Interviewer: The target is a DUF5615 domain-containing protein from Cytophagales, possibly just one domain of it: MVMLLFDENISFRIVKRVADFFPGSLHVSDVLTKPSSDQAIFDHARTPHFCIVTFDSDFQMLQALNGFPPKIIWLRIGNTSTLSIVDRLISHADQIRSFGEDSEFGTIEIY

The starting minibinder is: QRFDYRRALEEEGVDADEFFRRFEAGERYPSAERRRIAERVRRVFRRAIREAGFSRREFRRAMRLLIEFLRFLGVIPVRIQ

Predicted complex (target, then binder):
């Protein structure tokens, strides 16, 4: 089971749109007081249930230094509409679930 | 760059000559060793960041190098399109 934690740069409205495919997913505004540093988000997501969804390379760098958990879903498509992000996540849902459950890879890049 | 990565690797128990030889040749470690070597490499870079007083540019260069080493060690991101 893979739960997603959406970074500040993604609309919180995404949570409802992905709920059927990724139940238990949250936005950082649901779990942290704003504004939150990337380090604070990373530390919160270290609980083994979350994969961080982000446009930002800073989470990959934090993971490089500290390892996973948390795992990172790195959107390499630039800032885009919420519906476009939803489409990318849902169209790759099986791959994302497999990624989230394996013990070998800490980051998945979605182009 | 003032930080001595080779000495730091040796102090973490990684044979630096072997590490760089494998890296340059593209010769991976046995799979049982990769996570262990990767964690030691992470410690070296955390030490470098703590001790060397990196400028922003130097920090980014160090992070790129760390990611390159982790890629070599097989802890690389999975890519999908």
């Amino acid at each position: 089971m893979v739960m997603l934690l959406f970074d500040e740069n993604i609309s919180f409205r995404i949570v409802k749109r992905v709920a059927d495919f990724f139940p238990g997913s949250l936005h950082v505004s649901d779990v942290l007081t704003k504004p939150s540093s990337d380090q604070a988000i990373f530390d919160h997501a270290r609980t083994p249930h979350f994969c961080i969804v982000t446009f930002d390379s800073d989470f990959q760098m934090l993971q490089a230094l500290n390892g996973f958990p948390p795992k990172i879903i790195w959107l390499r498509i630039g800032n885009t509409s919420t519906l476009s992000i939803v489409d990318r996540l849902i169209s790759h849902a099986d791959q994302i679930r497999s990624f989230g459950e394996d013990s070998e890879f800490g980051t998945i890049e979605i182009y | 760059q003032r930080f001595d990565y080779r000495r730091a690797l040796e102090e973490e128990g990684v044979d630096a000559d072997e590490f760089f030889r494998r890296f340059e040749a593209g010769e991976r470690y046995p799979s049982a060793e990769r996570r262990r070597i990767a964690e030691r490499v992470r410690r070296v870079f955390r030490r470098a960041i703590r001790e060397a007083g990196f400028s922003r540019r130097e920090f980014r260069r160090a992070m790129r190098l760390l990611i390159e080493f982790l890629r070599f060690l097989g802890v690389i991101p999975v890519r999908i399109q």

Where do they meet?

Designer: The binder's third and fourth helices lie against a target helix bearing Met61, Ala64 and Leu65. Its tail runs along the target's Thr107 to Tyr111, pairing backbone to backbone. All structures and outcomes here are computed predictions, not laboratory measurements. Each variant is compared with the reference, the best design so far.

Interviewer: What about swapping the binder's valine 75 to arginine and proline 77 to alanine?

Designer: That ranks higher and becomes the reference. In the tail, Val75 only grazes the target's Glu104, whereas Arg75 forms a salt bridge with it and hydrogen-bonds to the backbone of neighbouring Ser103, a bond binder Arg35 loses. Ala77 keeps proline's contact with target Glu109 but drops Thr107. The charge pairing plausibly helps, though this variant cannot separate the swaps.

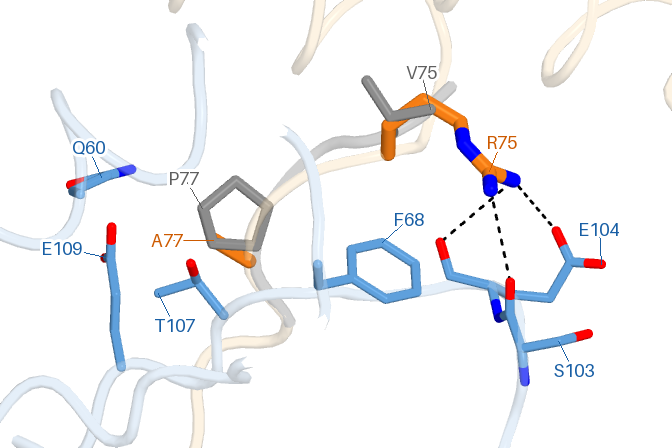
Valine 75 to arginine and proline 77 to alanine near Glu104 and Glu109, with old side chains gray, new ones orange and target residues blue. Each close-up shows one of several predicted models, with close polar atoms joined by dashes; the description keeps to bonds found in a majority of the models.

Interviewer: And arginine 42 to lysine with isoleucine 80 to methionine?

Designer: The pair ranks lower. Arg42, in the third helix, hydrogen-bonds to the target's Ala64 backbone and rests against Gly67; lysine hardly reaches Ala64. Met80 retains isoleucine's contacts in the tail. That points toward position 42, without proving it.

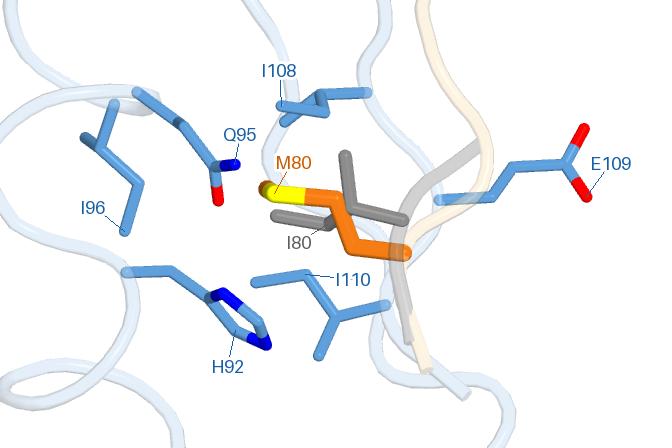
Isoleucine 80 to methionine among target His92, Gln95, Ile108 and Ile110.

Interviewer: How does methionine 63 to phenylalanine fare?

Designer: It is predicted to bind more weakly. From the fourth helix, Met63 touches the target's Met61 and Leu65, while phenylalanine keeps only Met61. Despite small gains nearby, a rigid ring seems to fit less well than a flexible chain.

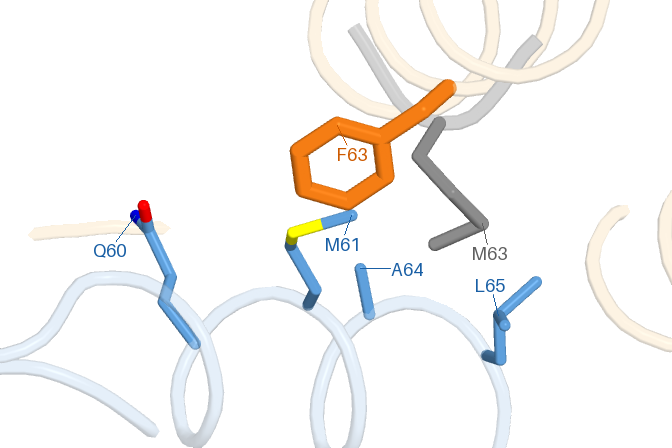
Methionine 63 to phenylalanine beside target Met61 and Leu65.

Interviewer: Leucine 66 to tyrosine?

Designer: It is expected to hurt badly. Leu66, also in the fourth helix, nestles against the target's Ala64 and Leu65. With tyrosine, no reliable binding arrangement emerges, perhaps because this nonpolar spot cannot accommodate a large ring with a hydroxyl.

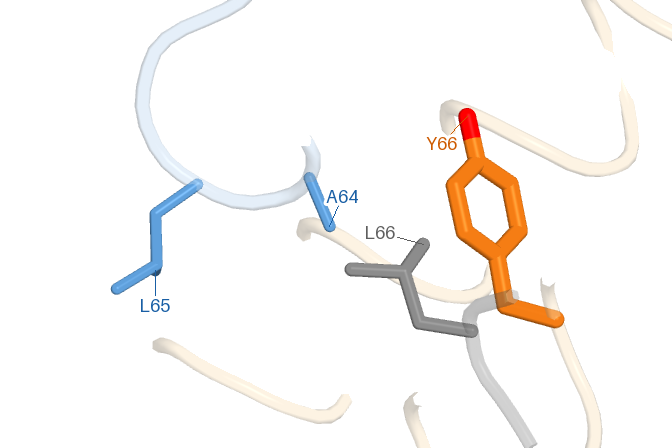
Leucine 66 to tyrosine beside target Ala64 and Leu65.

Interviewer: What does isoleucine 80 to histidine do?

Designer: It underperforms in silico. Ile80 sits among the target's His92, Gln95, Ile108 and Ile110, and its backbone pairs with Glu109 and Tyr111. Histidine gives all that up and just leans on Tyr111. A polar ring probably suits this partly hydrophobic pocket poorly.

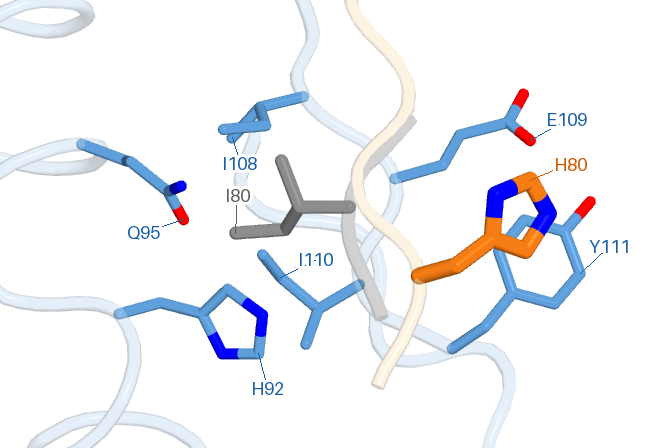
Isoleucine 80 to histidine near target His92, Ile108 and Tyr111.

Interviewer: Take leucine 70 to lysine together with glycine 74 to tyrosine.

Designer: That ranks far lower, and the complex becomes uncertain. Leu70, in the fourth helix, covers the target's Ala64, while Gly74, in the loop beyond, brushes target Glu104 and Phe105. Either a charge on a nonpolar contact or bulk replacing glycine could be responsible.

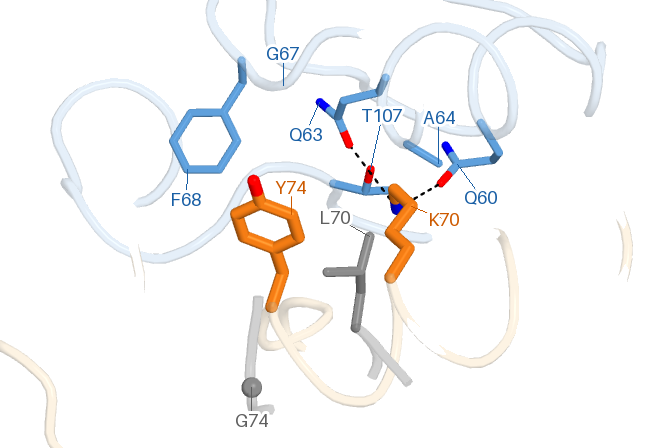
Leucine 70 to lysine and glycine 74 to tyrosine near target Ala64, Phe68 and Thr107.

Interviewer: Arginine 42 to phenylalanine?

Designer: It is predicted to be very damaging, leaving no dependable pose. Phenylalanine's side chain cannot donate arginine's hydrogen bond to the target's Ala64 backbone, which may explain the loss.

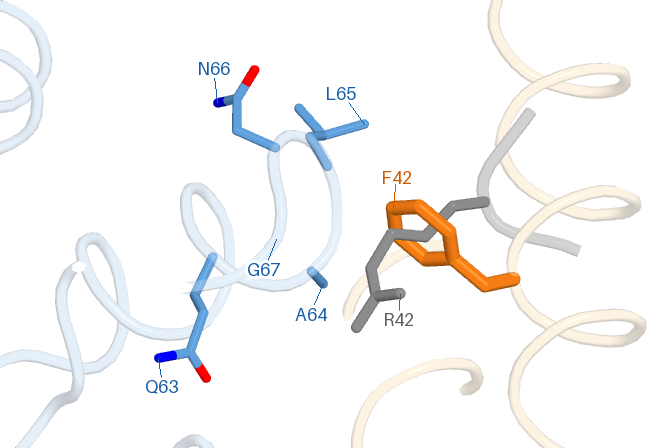
Arginine 42 to phenylalanine near target Ala64 and Gly67.

Interviewer: Suppose arginine 42 to lysine comes with isoleucine 80 to threonine.

Designer: That underperforms severely in silico, with no convincing placement on the target. The earlier lysine variant, carrying Met80, held its pose, so threonine accounts for the further drop. Small and polar, it presumably fills the pocket at the target's Ile108 and Ile110 poorly.

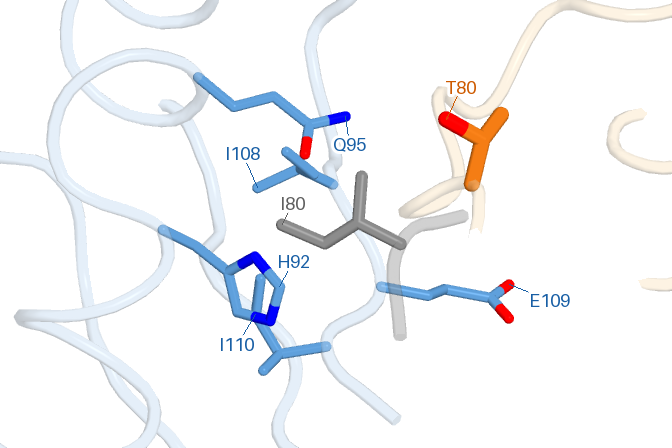
Isoleucine 80 to threonine near target His92, Ile108 and Ile110.

Interviewer: And arginine 42 to isoleucine?

Designer: It ranks far lower, and the model cannot settle on a complex. Isoleucine has neither arginine's reach nor its hydrogen-bond donors. Together with phenylalanine, it suggests that hydrophobic bulk cannot replace the bond to the target's backbone.

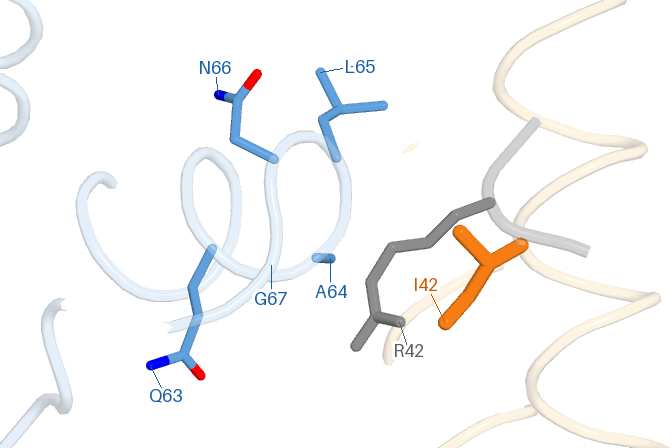
Arginine 42 to isoleucine near target Ala64, Leu65 and Gly67.

Interviewer: What happens with glutamine 81 to lysine?

Designer: It is predicted to be tolerated, ranking about level, so the reference stays. This terminal residue hydrogen-bonds to the target's His92 through its own backbone, which works with either side chain.

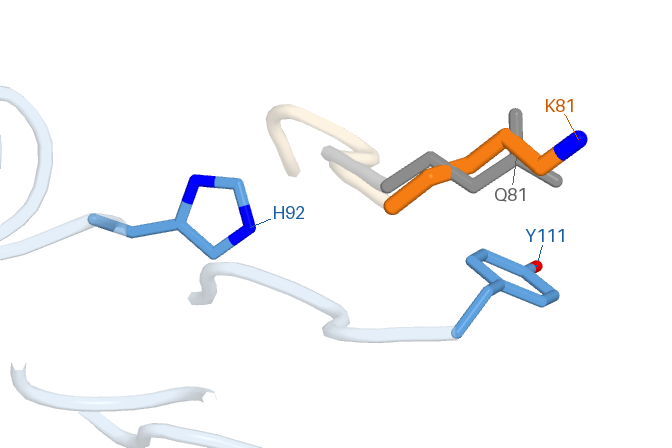
Glutamine 81 to lysine beside target His92 and Tyr111.

Interviewer: Arginine 46 to alanine?

Designer: That is expected to hurt. Arg46 reaches from the third helix to hydrogen-bond with the target's Leu65 backbone. Alanine makes only glancing contact and has no side-chain donor to offer.

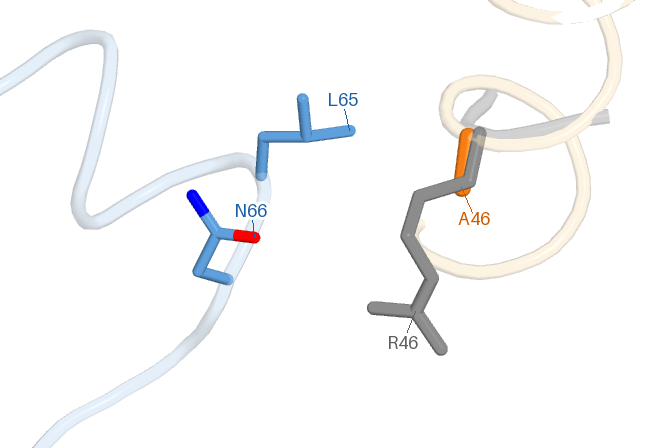
Arginine 46 to alanine beside target Leu65 and Asn66.

Interviewer: How about valine 78 to proline?

Designer: It is predicted to bind more tightly and becomes the reference. Proline keeps valine's contact with the target's Phe105 but loses the backbone bonds to Thr107 and Glu109. Meanwhile, binder Ile76 gains contact with target Thr107, and Ala77 with Phe105 and Ile108. Proline's rigidity may shape the tail so that its neighbours pack better.

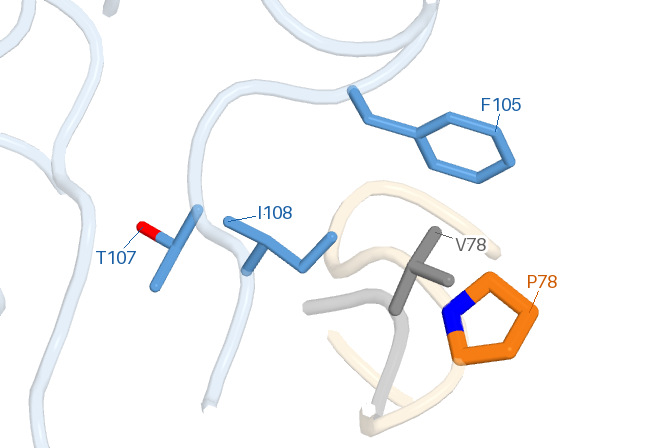
Valine 78 to proline near target Phe105, Thr107 and Ile108.

Interviewer: Leucine 66 to arginine?

Designer: Predicted binding is much weaker, and no trustworthy pose remains. Like tyrosine, arginine puts something larger and more polar against the target's Ala64 and Leu65, where a compact hydrophobic residue seems to belong.

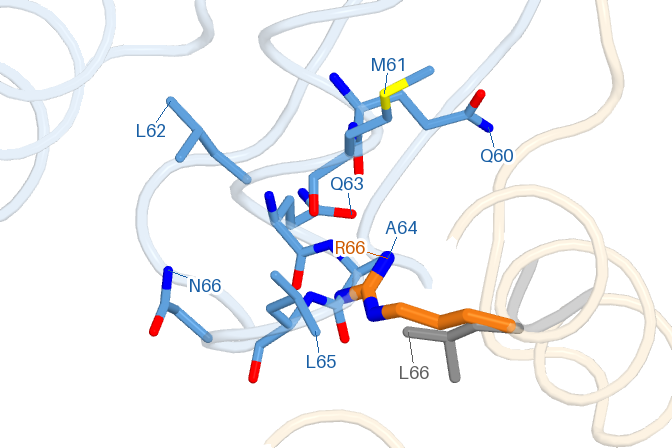
Leucine 66 to arginine, laid onto the earlier design's pose, near target Ala64 and Leu65.

Interviewer: And arginine 71 to glutamate?

Designer: It ranks lower. Arg71, in the fourth helix, forms a salt bridge with the target's Glu109. Glutamate finds no lasting partner, as one would expect from like charges, and binder Ile76 also slips off target Thr107.

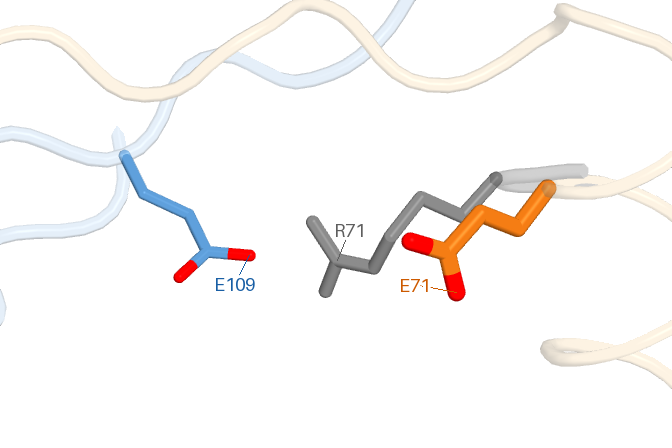
Arginine 71 to glutamate near target Glu109.

Interviewer: What if the swap is arginine 75 to valine, the starting residue?

Designer: It is predicted to be highly damaging. Valine retains a backbone bond to the target's Gly106 but loses the salt bridge, hydrogen bond and packing at Glu104. The binder's Ile76 and Ile80 each shed packing too. This isolates Arg75 as important in the present reference; Ala77's own contribution remains unknown.

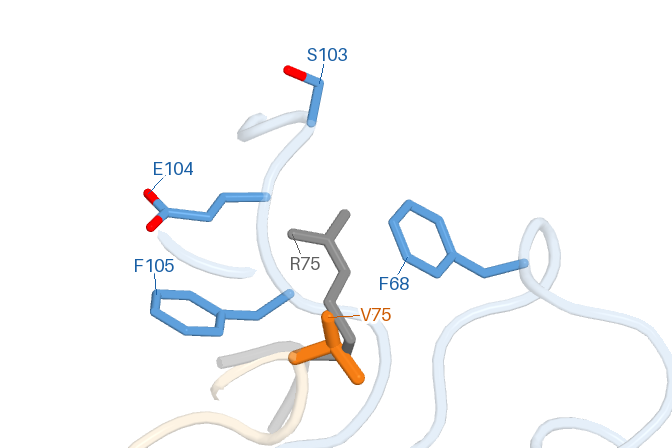
Arginine 75 to valine near target Ser103, Glu104 and Phe105.

Interviewer: Arginine 46 to lysine?

Designer: It underperforms in silico. Lysine touches the target's Leu65 and hydrogen-bonds to Asn66, but loses arginine's bond to the Leu65 backbone. Since alanine loses it too, that particular bond seems to matter more than charge alone.

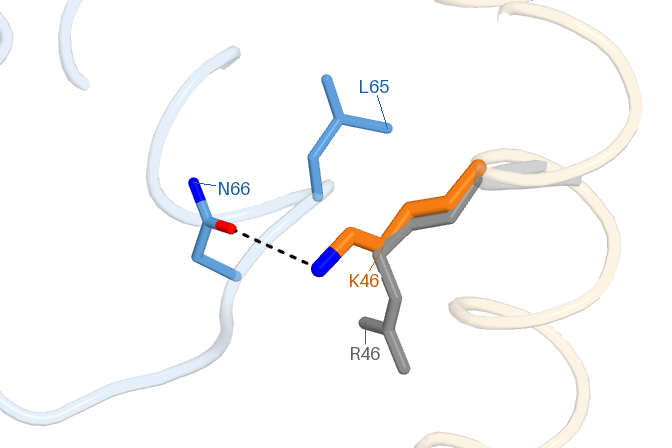
Arginine 46 to lysine beside target Leu65 and Asn66.

Interviewer: How does isoleucine 67 to tyrosine do?

Designer: It ranks far higher and becomes the reference. From the fourth helix, Ile67 reaches only the target's Gln60. Tyrosine keeps that contact, extends to Trp74, Thr107 and Glu109, and hydrogen-bonds to Glu109. The ring apparently fills spare room between the target's helix and strands, with a partner for its hydroxyl. In the tail, Ile80 gains target Ile96, and Gln81's backbone bond moves from target His92 to Arg88.

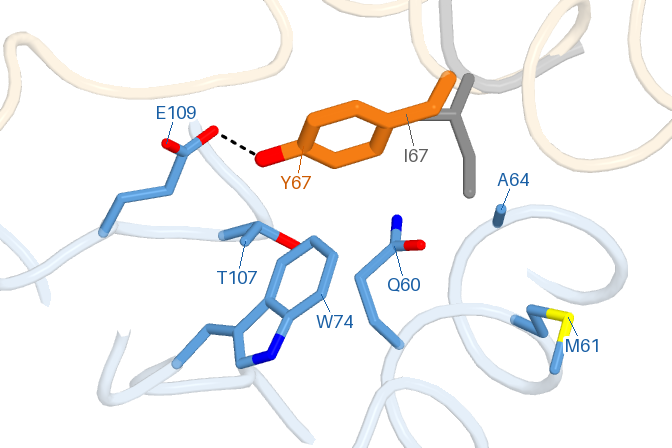
Isoleucine 67 to tyrosine among target Gln60, Trp74, Thr107 and Glu109.

Interviewer: And isoleucine 76 to tryptophan with isoleucine 80 to tryptophan?

Designer: Together they are predicted to bind far more weakly. Trp76 keeps the target's Thr107 and adds packing and a hydrogen bond at Glu109, while Trp80 loses Ile110. Binder Tyr67 loses target Trp74 and Thr107, and binder Arg35 its salt bridge with Glu104. The bulky rings may displace better contacts, but neither can be blamed alone.

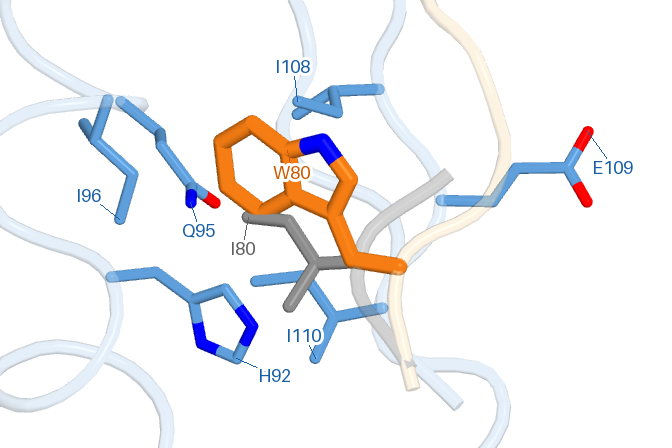
Isoleucine 80 to tryptophan among target His92, Ile96, Ile108 and Ile110.

Interviewer: Which design comes out best overall?

Designer: The one carrying isoleucine 67 to tyrosine, valine 75 to arginine, proline 77 to alanine and valine 78 to proline. It ranks far above the start, with a confidently predicted interface: QRFDYRRALEEEGVDADEFFRRFEAGERYPSAERRRIAERVRRVFRRAIREAGFSRREFRRAMRLLYEFLRFLGRIAPRIQ

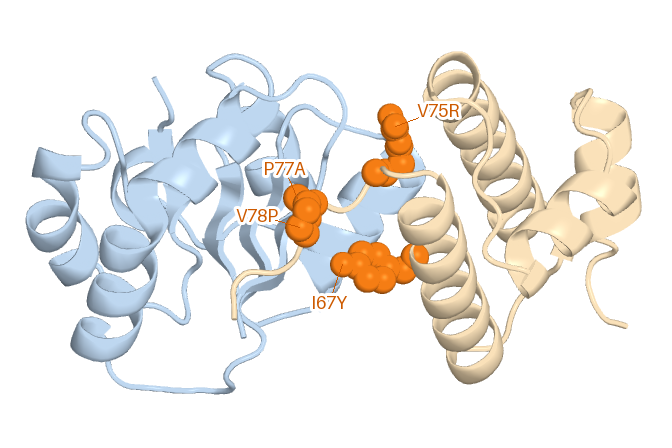
The final complex, with the target pale blue, the binder pale orange and side chains that differ from the start as orange spheres.

Interviewer: So what does this target want from a binder?

Designer: At the target's Met61, Ala64 and Leu65, the predictions favor nonpolar, nonaromatic side chains: binder Met63, Leu66 and probably Leu70. They favor arginines at binder positions 42 and 46 for bonding to that helix's backbone, and at 71 and 75 for pairing with target Glu109 and Glu104. Tyrosine suits position 67, reaching toward the target's strands. In the tail, they favor proline at 78 and isoleucine at 80, while 81 accepts glutamine or lysine.

They disfavor replacing those arginines, even with lysine at 46, along with phenylalanine at 63, large polar residues at 66, polar residues at 80, and tryptophans at 76 and 80 together.